A lysine just behind the N-terminal methionine is the landmark of this site: it offers a positive charge, a long hydrocarbon stem and a backbone open to hydrogen bonding. It belongs to the target, a single-stranded DNA-binding protein from Moraxella. The binder is an antibody Fv.

Target sequence: MKMLVESINRVKRSGKSKNGNDYTIDVTEVVVKVPYDNADGFGSKFITYPYGKSDNFEKLQTLRGKLPIELDIELGSELNQYSQPVTVVNDIKLPTVKTA

Starting design: VH: EVQLQESGPSLVKPSQTLSLTCSVTGDSITDRAWSWIRKFPGNKLEYMGYIFFSGSTNYHPSLKSRISITRDTSKNQHYLQLSSVTTEDTATYYCANTDYGYWGEGTLVTVSA VL: DIVLTQSPATLSVTPGDSVSLSCRASQSVIILVHWYQQKSHESPRLLIKYASVLHSGIPSRFSGSGSGTDFTLSINSVETEDFGMYFCQQFSLLPLTFGGGTKLEIK

Backbone model:
């Protein structure tokens, strides 16, 4: 899937939900930008896909200073905590890295 | 210019395995995801599955037990195998990359005794 | 699976008419919808990406709109080469799915 990647976020935190239950978030987020222009609105929409755990952030460090960029993204499906299917990033084809 | 061409038998007997080849020119199959899509009589389209640039695959859940998509990167080809076919698998089969608007010409496969 | 319901199933028009084709999703797909045209004996042709973005080389008489669950493909002043099948396709959730299609035919 060819998508315009806008930002990459590392999220690792824990706390208590509204109901007092413990929770942990440990994710790398890939944010894509999609064009949006119609009678009811225009500009862009942003879609956030989880890409494994926060340690996957290191795999994407070569994108620093290169965003936004179109990348080929492998989408997959996982179940959330409510057993509902959600779309995730399984892999990203990174640009060829030049010698530093 | 990117071109896709399906090839394989046009007639398959029930219970056999349907095997098709997609030959790609003008692009490397390791640079894109490639899909198999079929069009049934009555014009219904179904995404059957994909092979990603990494070589991993994703299959439609209804086909998961019967489908295999593989590739040969040295020949720049990817392949569809669909086992245990019935007459309900009669369709025109396309290889495609729909994000880039790339479609093969399609090949009609008839499943008939 | 996300079901896409296209209506009408068949639309009969005269060249020069303007038309709108509907695609309804069983749940929100945001704007993650593509539209395809398929003429007799041809492969599908990508027309519209992300519900509203015209694909390269597609005539400006084609346009798309909508978000959430309701999407529309519009053709302003239908030409004789526009007759054929039109499909919407969502890519918000795997498995990727197509609508049942709308046949645009000459009256």
């Amino acid at each position: 899937m060819k998508m315009l990647v806008e930002s990459i976020n590392r999220v690792k935190r824990s706390g208590k939900s509204k109901n007092g239950n413990d929770y942990t978030i440990d994710v790398t987020e890939v944010v894509v930008k999609v064009p949006y222009d119609n009678a009811d609105g225009f500009g862009s929409k942003f879609i956030t896909y989880p890409y494994g755990k926060s340690d996957n952030f290191e795999k994407l460090q070569t994108l620093r200073g290169k965003l936004p960029i179109e990348l080929d993204i492998e989408l997959g499906s996982e179940l959330n905590q409510y057993s509902q299917p959600v779309t995730v990033v399984n892999d990203i084809k990174l640009p060829t890295v030049k010698t530093a | 210019e990117v071109q896709l061409q399906e090839s394989g038998p046009s007639l398959v007997k029930p219970s056999q395995t349907l095997s098709l080849t997609c030959s790609v020119t003008g692009d490397s199959i390791t640079d894109r995801a490639w899909s198999w899509i079929r069009k049934f009589p009555g014009n219904k389209l179904e995404y059957m599955g994909y092979i990603f640039f990494s070589g991993s695959t994703n299959y439609h859940p209804s086909l998961k037990s019967r489908i295999s998509i593989t590739r040969d990167t040295s020949k720049n080809q990817h392949y569809l195998q669909l086992s245990s076919v019935t007459t309900e698998d009669t369709a025109t089969y396309y290889c495609a990359n729909t994000d880039y608007g790339y479609w093969g010409e399609g090949t009609l496969v008839t499943v008939s005794a | 699976d996300i079901v896409l319901t296209q209506s009408p199933a068949t639309l009969s028009v005269t060249p020069g008419d303007s038309v709108s084709l509907s695609c309804r999703a069983s749940q929100s797909v945001i704007i993650l919808v593509h539209w395809y045209q398929q003429k007799s004996h041809e492969s599908p042709r990508l027309l519209i990406k992300y519900a509203s973005v015209l694909h390269s080389g597609i005539p400006s008489r084609f346009s798309g709109s909508g978000s959430g669950t309701d999407f529309t493909l519009s053709i302003n002043s239908v030409e004789t080469e526009d007759f054929g099948m039109y499909f919407c396709q969502q890519f918000s959730l795997l498995p990727l799915t197509f609508g049942g299609g709308t046949k645009l035919e000459i009256k």

All structures and binding outcomes here are computational estimates, and none has been measured. Numbering is sequential along each chain. Binder residues are marked heavy or light, and unmarked residues are the target's. Each round mutates the incumbent, the best design so far, and mutations made together share one verdict.

## Round 1

The heavy S56E, light S92L variant is predicted to bind far more weakly than the incumbent. It has no reliable docked structure, so we reason from the old contacts. Heavy S56 in CDR-H2 hydrogen-bonds to E74, which a glutamate would probably repel. Light S92 bonds to T87 through its backbone, so leucine's effect is less obvious.

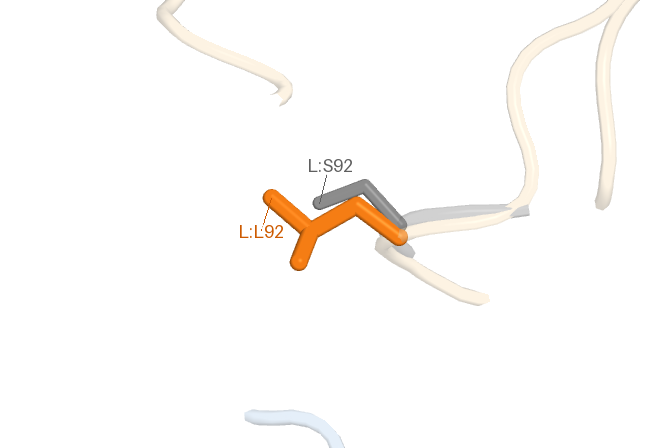
Light S92L, with no target residue near enough to draw; in close-ups, old side chains are gray, new ones orange and target residues blue. Each close-up shows one of several predicted models, with close polar atoms joined by dashes; the text follows the consensus of the predictions, so the two can differ.

## Round 2

Light S52N with light L96D is a large predicted regression, and the complex cannot be placed with confidence. Light S52 in CDR-L2 hydrogen-bonds to the D37 backbone. Light L96 has no lasting target contact, so any harm from aspartate may be indirect, perhaps through loop packing.

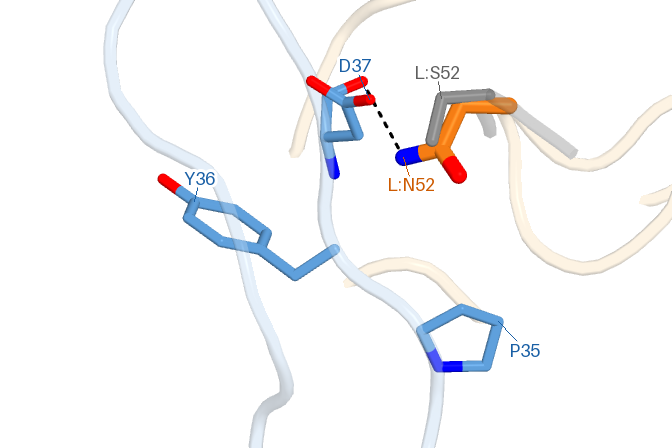
Light S52N beside target P35, Y36 and D37.

## Round 3

With heavy T30D, F52H and D99R, the binder is expected to hold the target far less firmly. Its placement is uncertain. Heavy T30 only grazes K93, but heavy F52 rests against E74, and heavy D99 in CDR-H3 touches M1 and hydrogen-bonds to the K2 backbone. Arginine plausibly suits that positive N-terminus poorly.

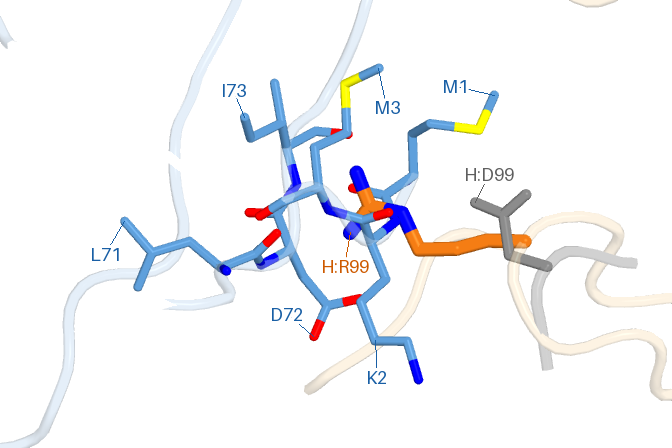
Heavy D99R, laid onto the earlier design's pose, near target M1, K2 and D72.

## Round 4

Relative to the incumbent, heavy F53Y and S54K leave the predicted interaction about the same. Heavy F53 lies against E74, D91, I92 and K93; tyrosine keeps the K93 contact and hydrogen-bonds to the I92 backbone. Heavy K54 trades serine's bond to E74 for a salt bridge with D91. These exchanges apparently balance, and the incumbent stays.

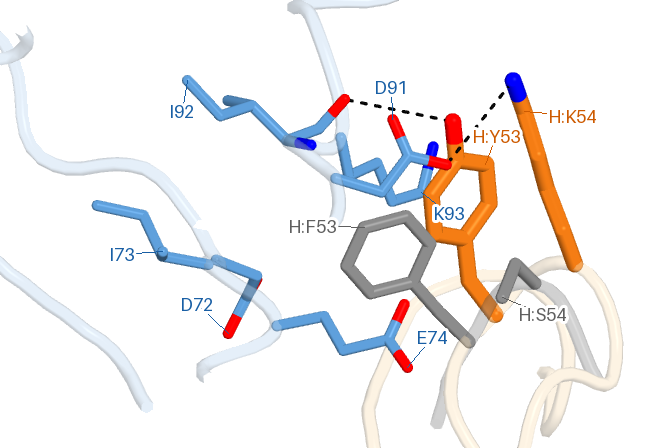
Heavy F53Y and S54K near target E74, D91, I92 and K93.

## Round 5

Combining heavy D99I, light I30Y and light L94S sharply reduces predicted affinity and leaves no trustworthy structure. Isoleucine removes the carboxylate beside the N-terminus, tyrosine adds bulk against I47, and serine shrinks the side chain covering G76 and S77. Any of these could be responsible.

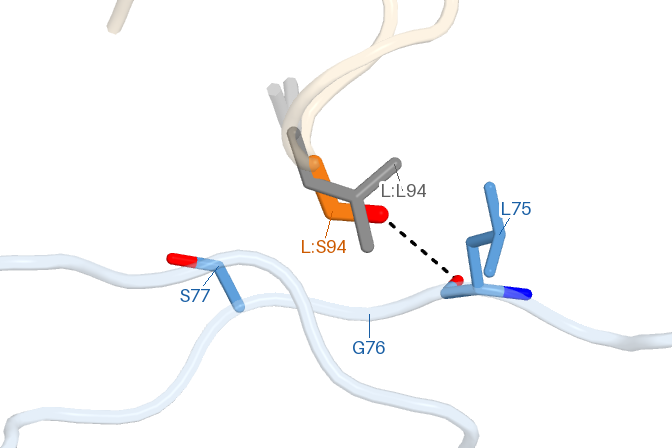
Light L94S beside target L75, G76 and S77.

## Round 6

The heavy F53L, light Y50V variant is a weaker predicted binder, with unresolved docking. Leucine replaces the ring near K93. Light Y50 does two jobs, covering V34 and P35 and hydrogen-bonding to the K2 backbone, and valine has neither its reach nor its hydroxyl.

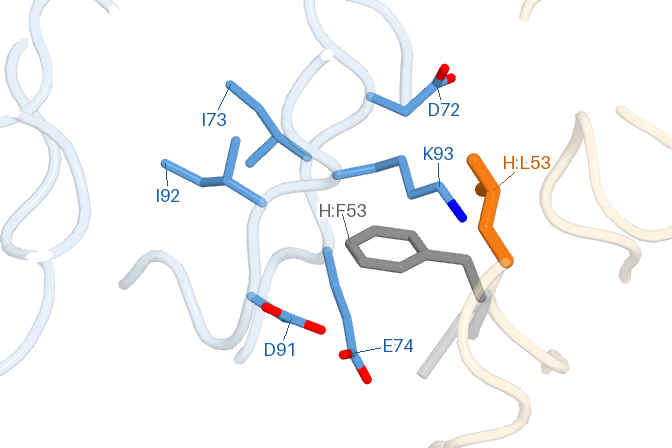
Heavy F53L near target E74, D91, I92 and K93.

## Round 7

Heavy Y100L with light L93F is a predicted step backward. Heavy Y100 lies against K2 and hydrogen-bonds to D72, whereas leucine keeps neither contact. Light L93 in CDR-L3 fits against P85 and V86, but phenylalanine only brushes P85 and T87. A larger hydrophobe need not make more contact.

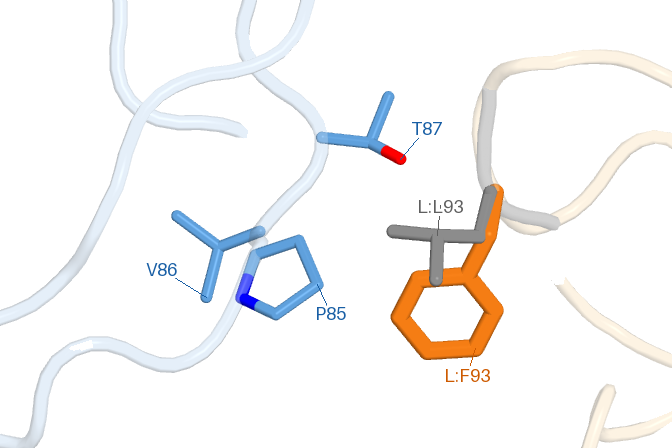
Light L93F beside target P85, V86 and T87.

## Round 8

With heavy R32E and F53L, the modelled binder holds the target more firmly, and it becomes the incumbent. In CDR-H1, heavy position 32 switches its salt bridge from D72 to K2, although the glutamate remains near the like-charged D72. Heavy L53 sits against D72 and K93.

Heavy Y50 gains contact with E74, and heavy F52 with D72 and D91. Meanwhile, heavy D31 loses its salt bridge to K93, and heavy S54 and Y100 lose hydrogen bonds to E74 and D72. Packing may outweigh the polar losses, though similar packing appears in round 4 without a gain.

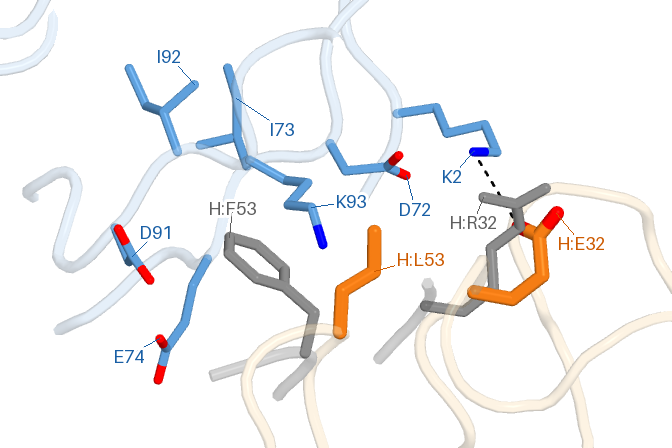
Heavy R32E and F53L near target K2, D72 and K93.

## Round 9

Heavy Y50M, light Y50A and light L93P make the predicted interaction much weaker. No dependable structure emerges. Heavy Y50 now touches E74 and hydrogen-bonds to the L75 backbone, a bond methionine cannot readily replace. Alanine probably uncovers V34 and P35, while proline constrains the loop facing P85, V86 and T87.

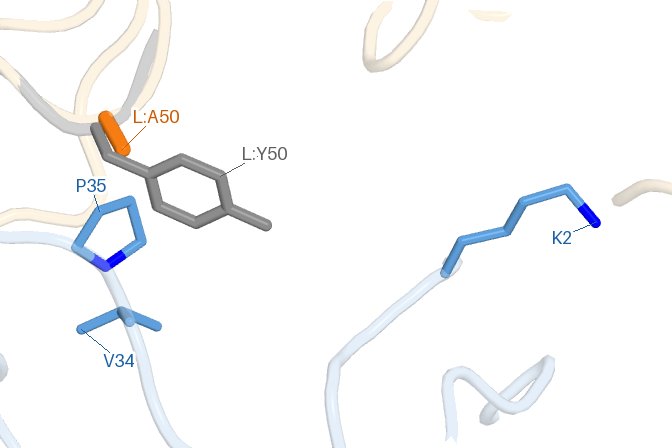
Light Y50A, laid onto the earlier design's pose, near target K2, V34 and P35.

## Round 10

Heavy Y100E with light S52F greatly reduces computed affinity. Glutamate looks like a natural partner for K2, yet hardly reaches it, and neighbouring heavy D99 loses its hold on K2 too. Light F52 trades the D37 backbone bond for contact with P35, Y36 and D37, and light Y50 regains its K2 backbone bond. Those gains apparently cannot offset the losses.

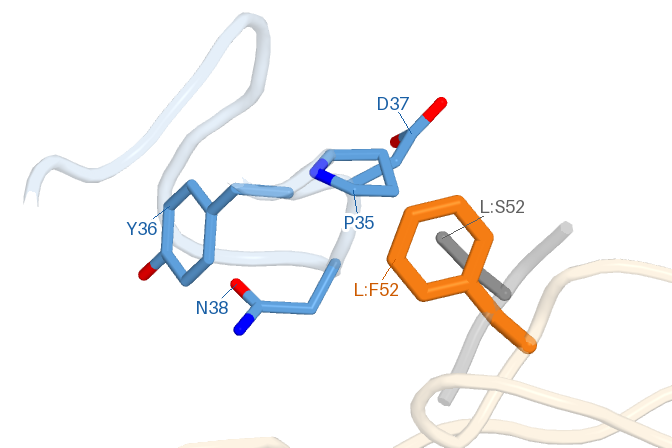
Light S52F beside target P35, Y36, D37 and N38.

## Round 11

The variant with heavy E32R, light I31V and light S52G is a stronger predicted binder, and all three mutations carry forward. The restored arginine gives up the K2 salt bridge and puts a like charge nearby. Valine in CDR-L1 keeps Y36 and K45 but loses V34, and glycine drops the D37 hydrogen bond. The contacts do not explain this gain.

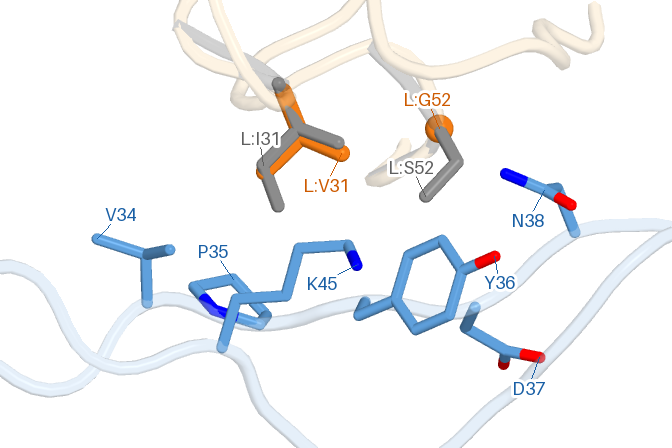
Light I31V and S52G near target V34, Y36, D37 and K45.

## Round 12

Light V31E with light L93D is a steep predicted regression, without a credible docked arrangement. Glutamate could in principle pair with K45, but it replaces a nonpolar contact with Y36, while aspartate faces P85 and V86. The cost of shedding water from charged groups is a likely explanation.

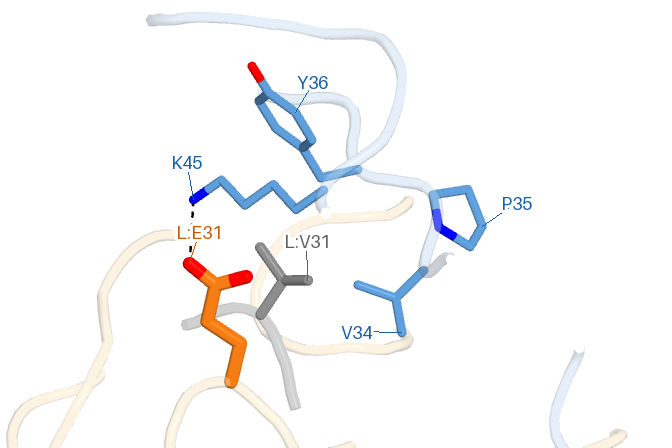
Light V31E near target V34, Y36 and K45.

## Round 13

With heavy R32Y and light G52S, the binder is expected to grip more firmly, giving a new incumbent. Tyrosine makes no persistent target contact, but removes the positive charge near K2. The restored serine only skims D37, and light S67 in the framework gains contact with Y36. Relief of repulsion may contribute, although round 11 improves despite introducing it.

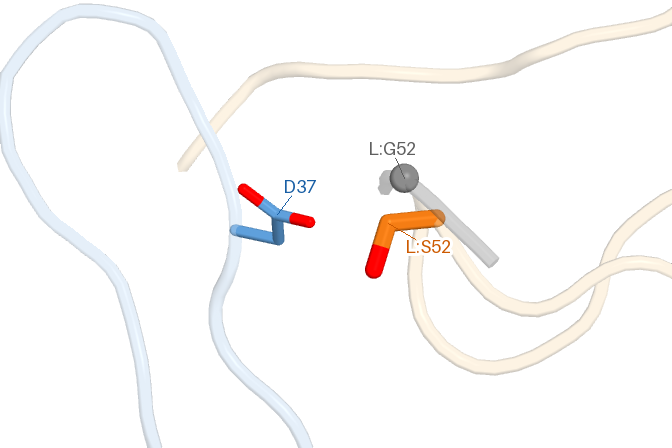
Light G52S beside target D37.

## Round 14

Heavy Y32S, heavy Y100S and light L94S weaken the predicted interaction. Heavy position 32 stays out of contact. Heavy S100 loses K2, heavy D99 loses its packing against K2, and light S94 scarcely reaches L75, G76 and S77. Heavy S54 gains a hydrogen bond to D91, apparently too little to replace the missing surface.

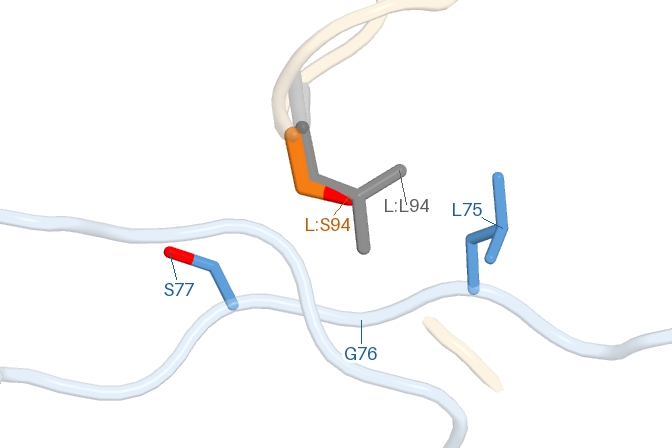
Light L94S near target L75, G76 and S77.

## Round 15

Heavy F52L with light L93I lowers predicted affinity severely, leaving the binding geometry in doubt. Heavy F52 spans D72, I73, E74 and D91, which leucine may be too small to cover. Isoleucine moves a branch toward the backbone opposite P85 and V86. Both mutations preserve hydrophobicity, suggesting that shape matters.

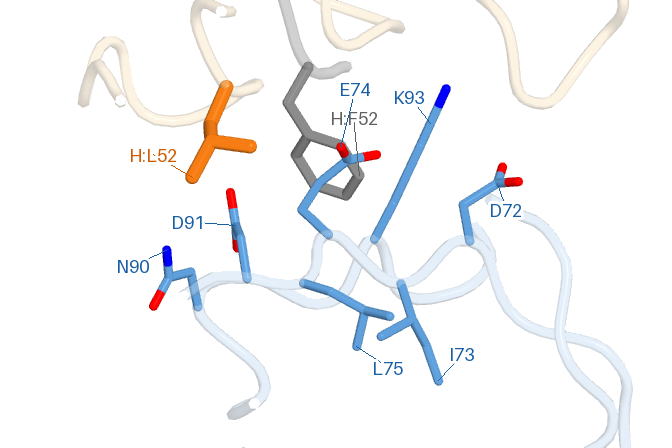
Heavy F52L near target D72, I73, E74 and D91.

## Round 16

The heavy S56R, light V53W, light L94I variant is a weaker binder in the prediction. Arginine replaces the E74 hydrogen bond with a salt bridge and touches D91. Tryptophan contacts only P35, as valine does. Isoleucine keeps G76 but loses S77, and light S67 leaves Y36. Lost packing may outweigh the salt bridge and the hydrogen bonds gained by heavy S54 and light S52.

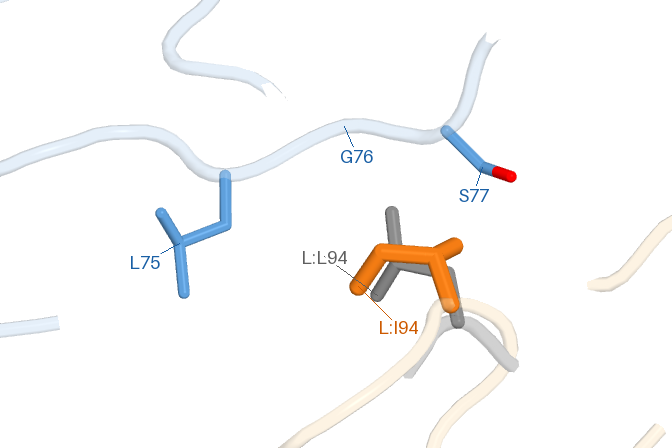
Light L94I beside target L75, G76 and S77.

## Round 17

Heavy L53F with heavy S54G is a predicted regression. Phenylalanine keeps K93 but exchanges D72 for I92, and glycine loses serine's faint contact with D91. Light F91 gains M3. Leucine may fit better, but glycine's flexibility could equally be the cause.

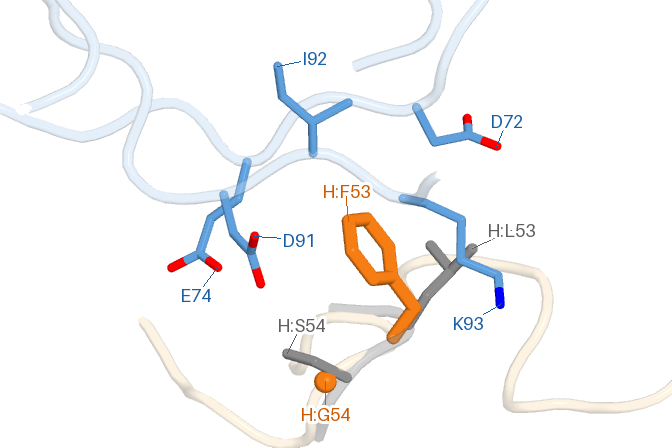
Heavy L53F and S54G near target D72, D91, I92 and K93.

## What the predictions favor

The best design comes from round 13. It carries heavy R32Y, heavy F53L and light I31V, has a confidently modelled interface, and is predicted to bind far better than the start.

Final design: VH: EVQLQESGPSLVKPSQTLSLTCSVTGDSITDYAWSWIRKFPGNKLEYMGYIFLSGSTNYHPSLKSRISITRDTSKNQHYLQLSSVTTEDTATYYCANTDYGYWGEGTLVTVSA VL: DIVLTQSPATLSVTPGDSVSLSCRASQSVIVLVHWYQQKSHESPRLLIKYASVLHSGIPSRFSGSGSGTDFTLSINSVETEDFGMYFCQQFSLLPLTFGGGTKLEIK

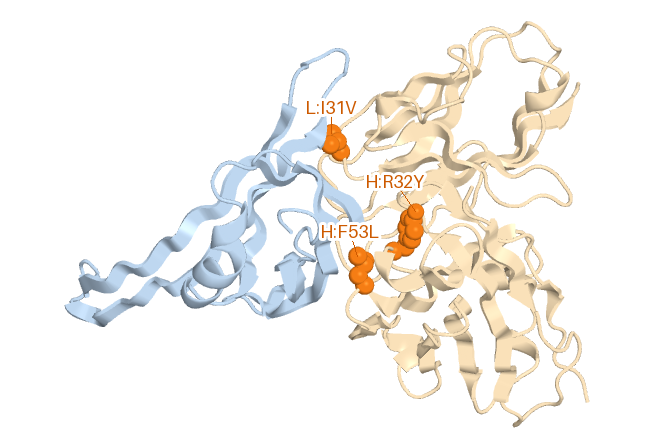
The final complex, with the target pale blue, the binder pale orange and side chains that differ from the start as orange spheres.

No mutation is tested alone, so these preferences are inferences. At M1 and K2, the predictions favor aspartate at heavy 99 and tyrosine at heavy 100 and light 50, with light F91 against M1. The acidic strands around D72, E74 and D91 suit neutral partners: aromatic heavy Y50 and F52, aliphatic heavy L53, and the small hydroxyl of heavy S56. Heavy 32 needs no salt bridge and carries an uncharged tyrosine.

Elsewhere, the favored side chains are mostly aliphatic: light I30 and L32 against I47, light V31 and V53 against V34 and P35, light L93 against P85 and V86, and light L94 over G76 and S77. The predictions argue against stripping the contacting aromatics, reshaping the leucines at light 93 and 94, placing charges on nonpolar patches, or giving up close packing for an extra salt bridge.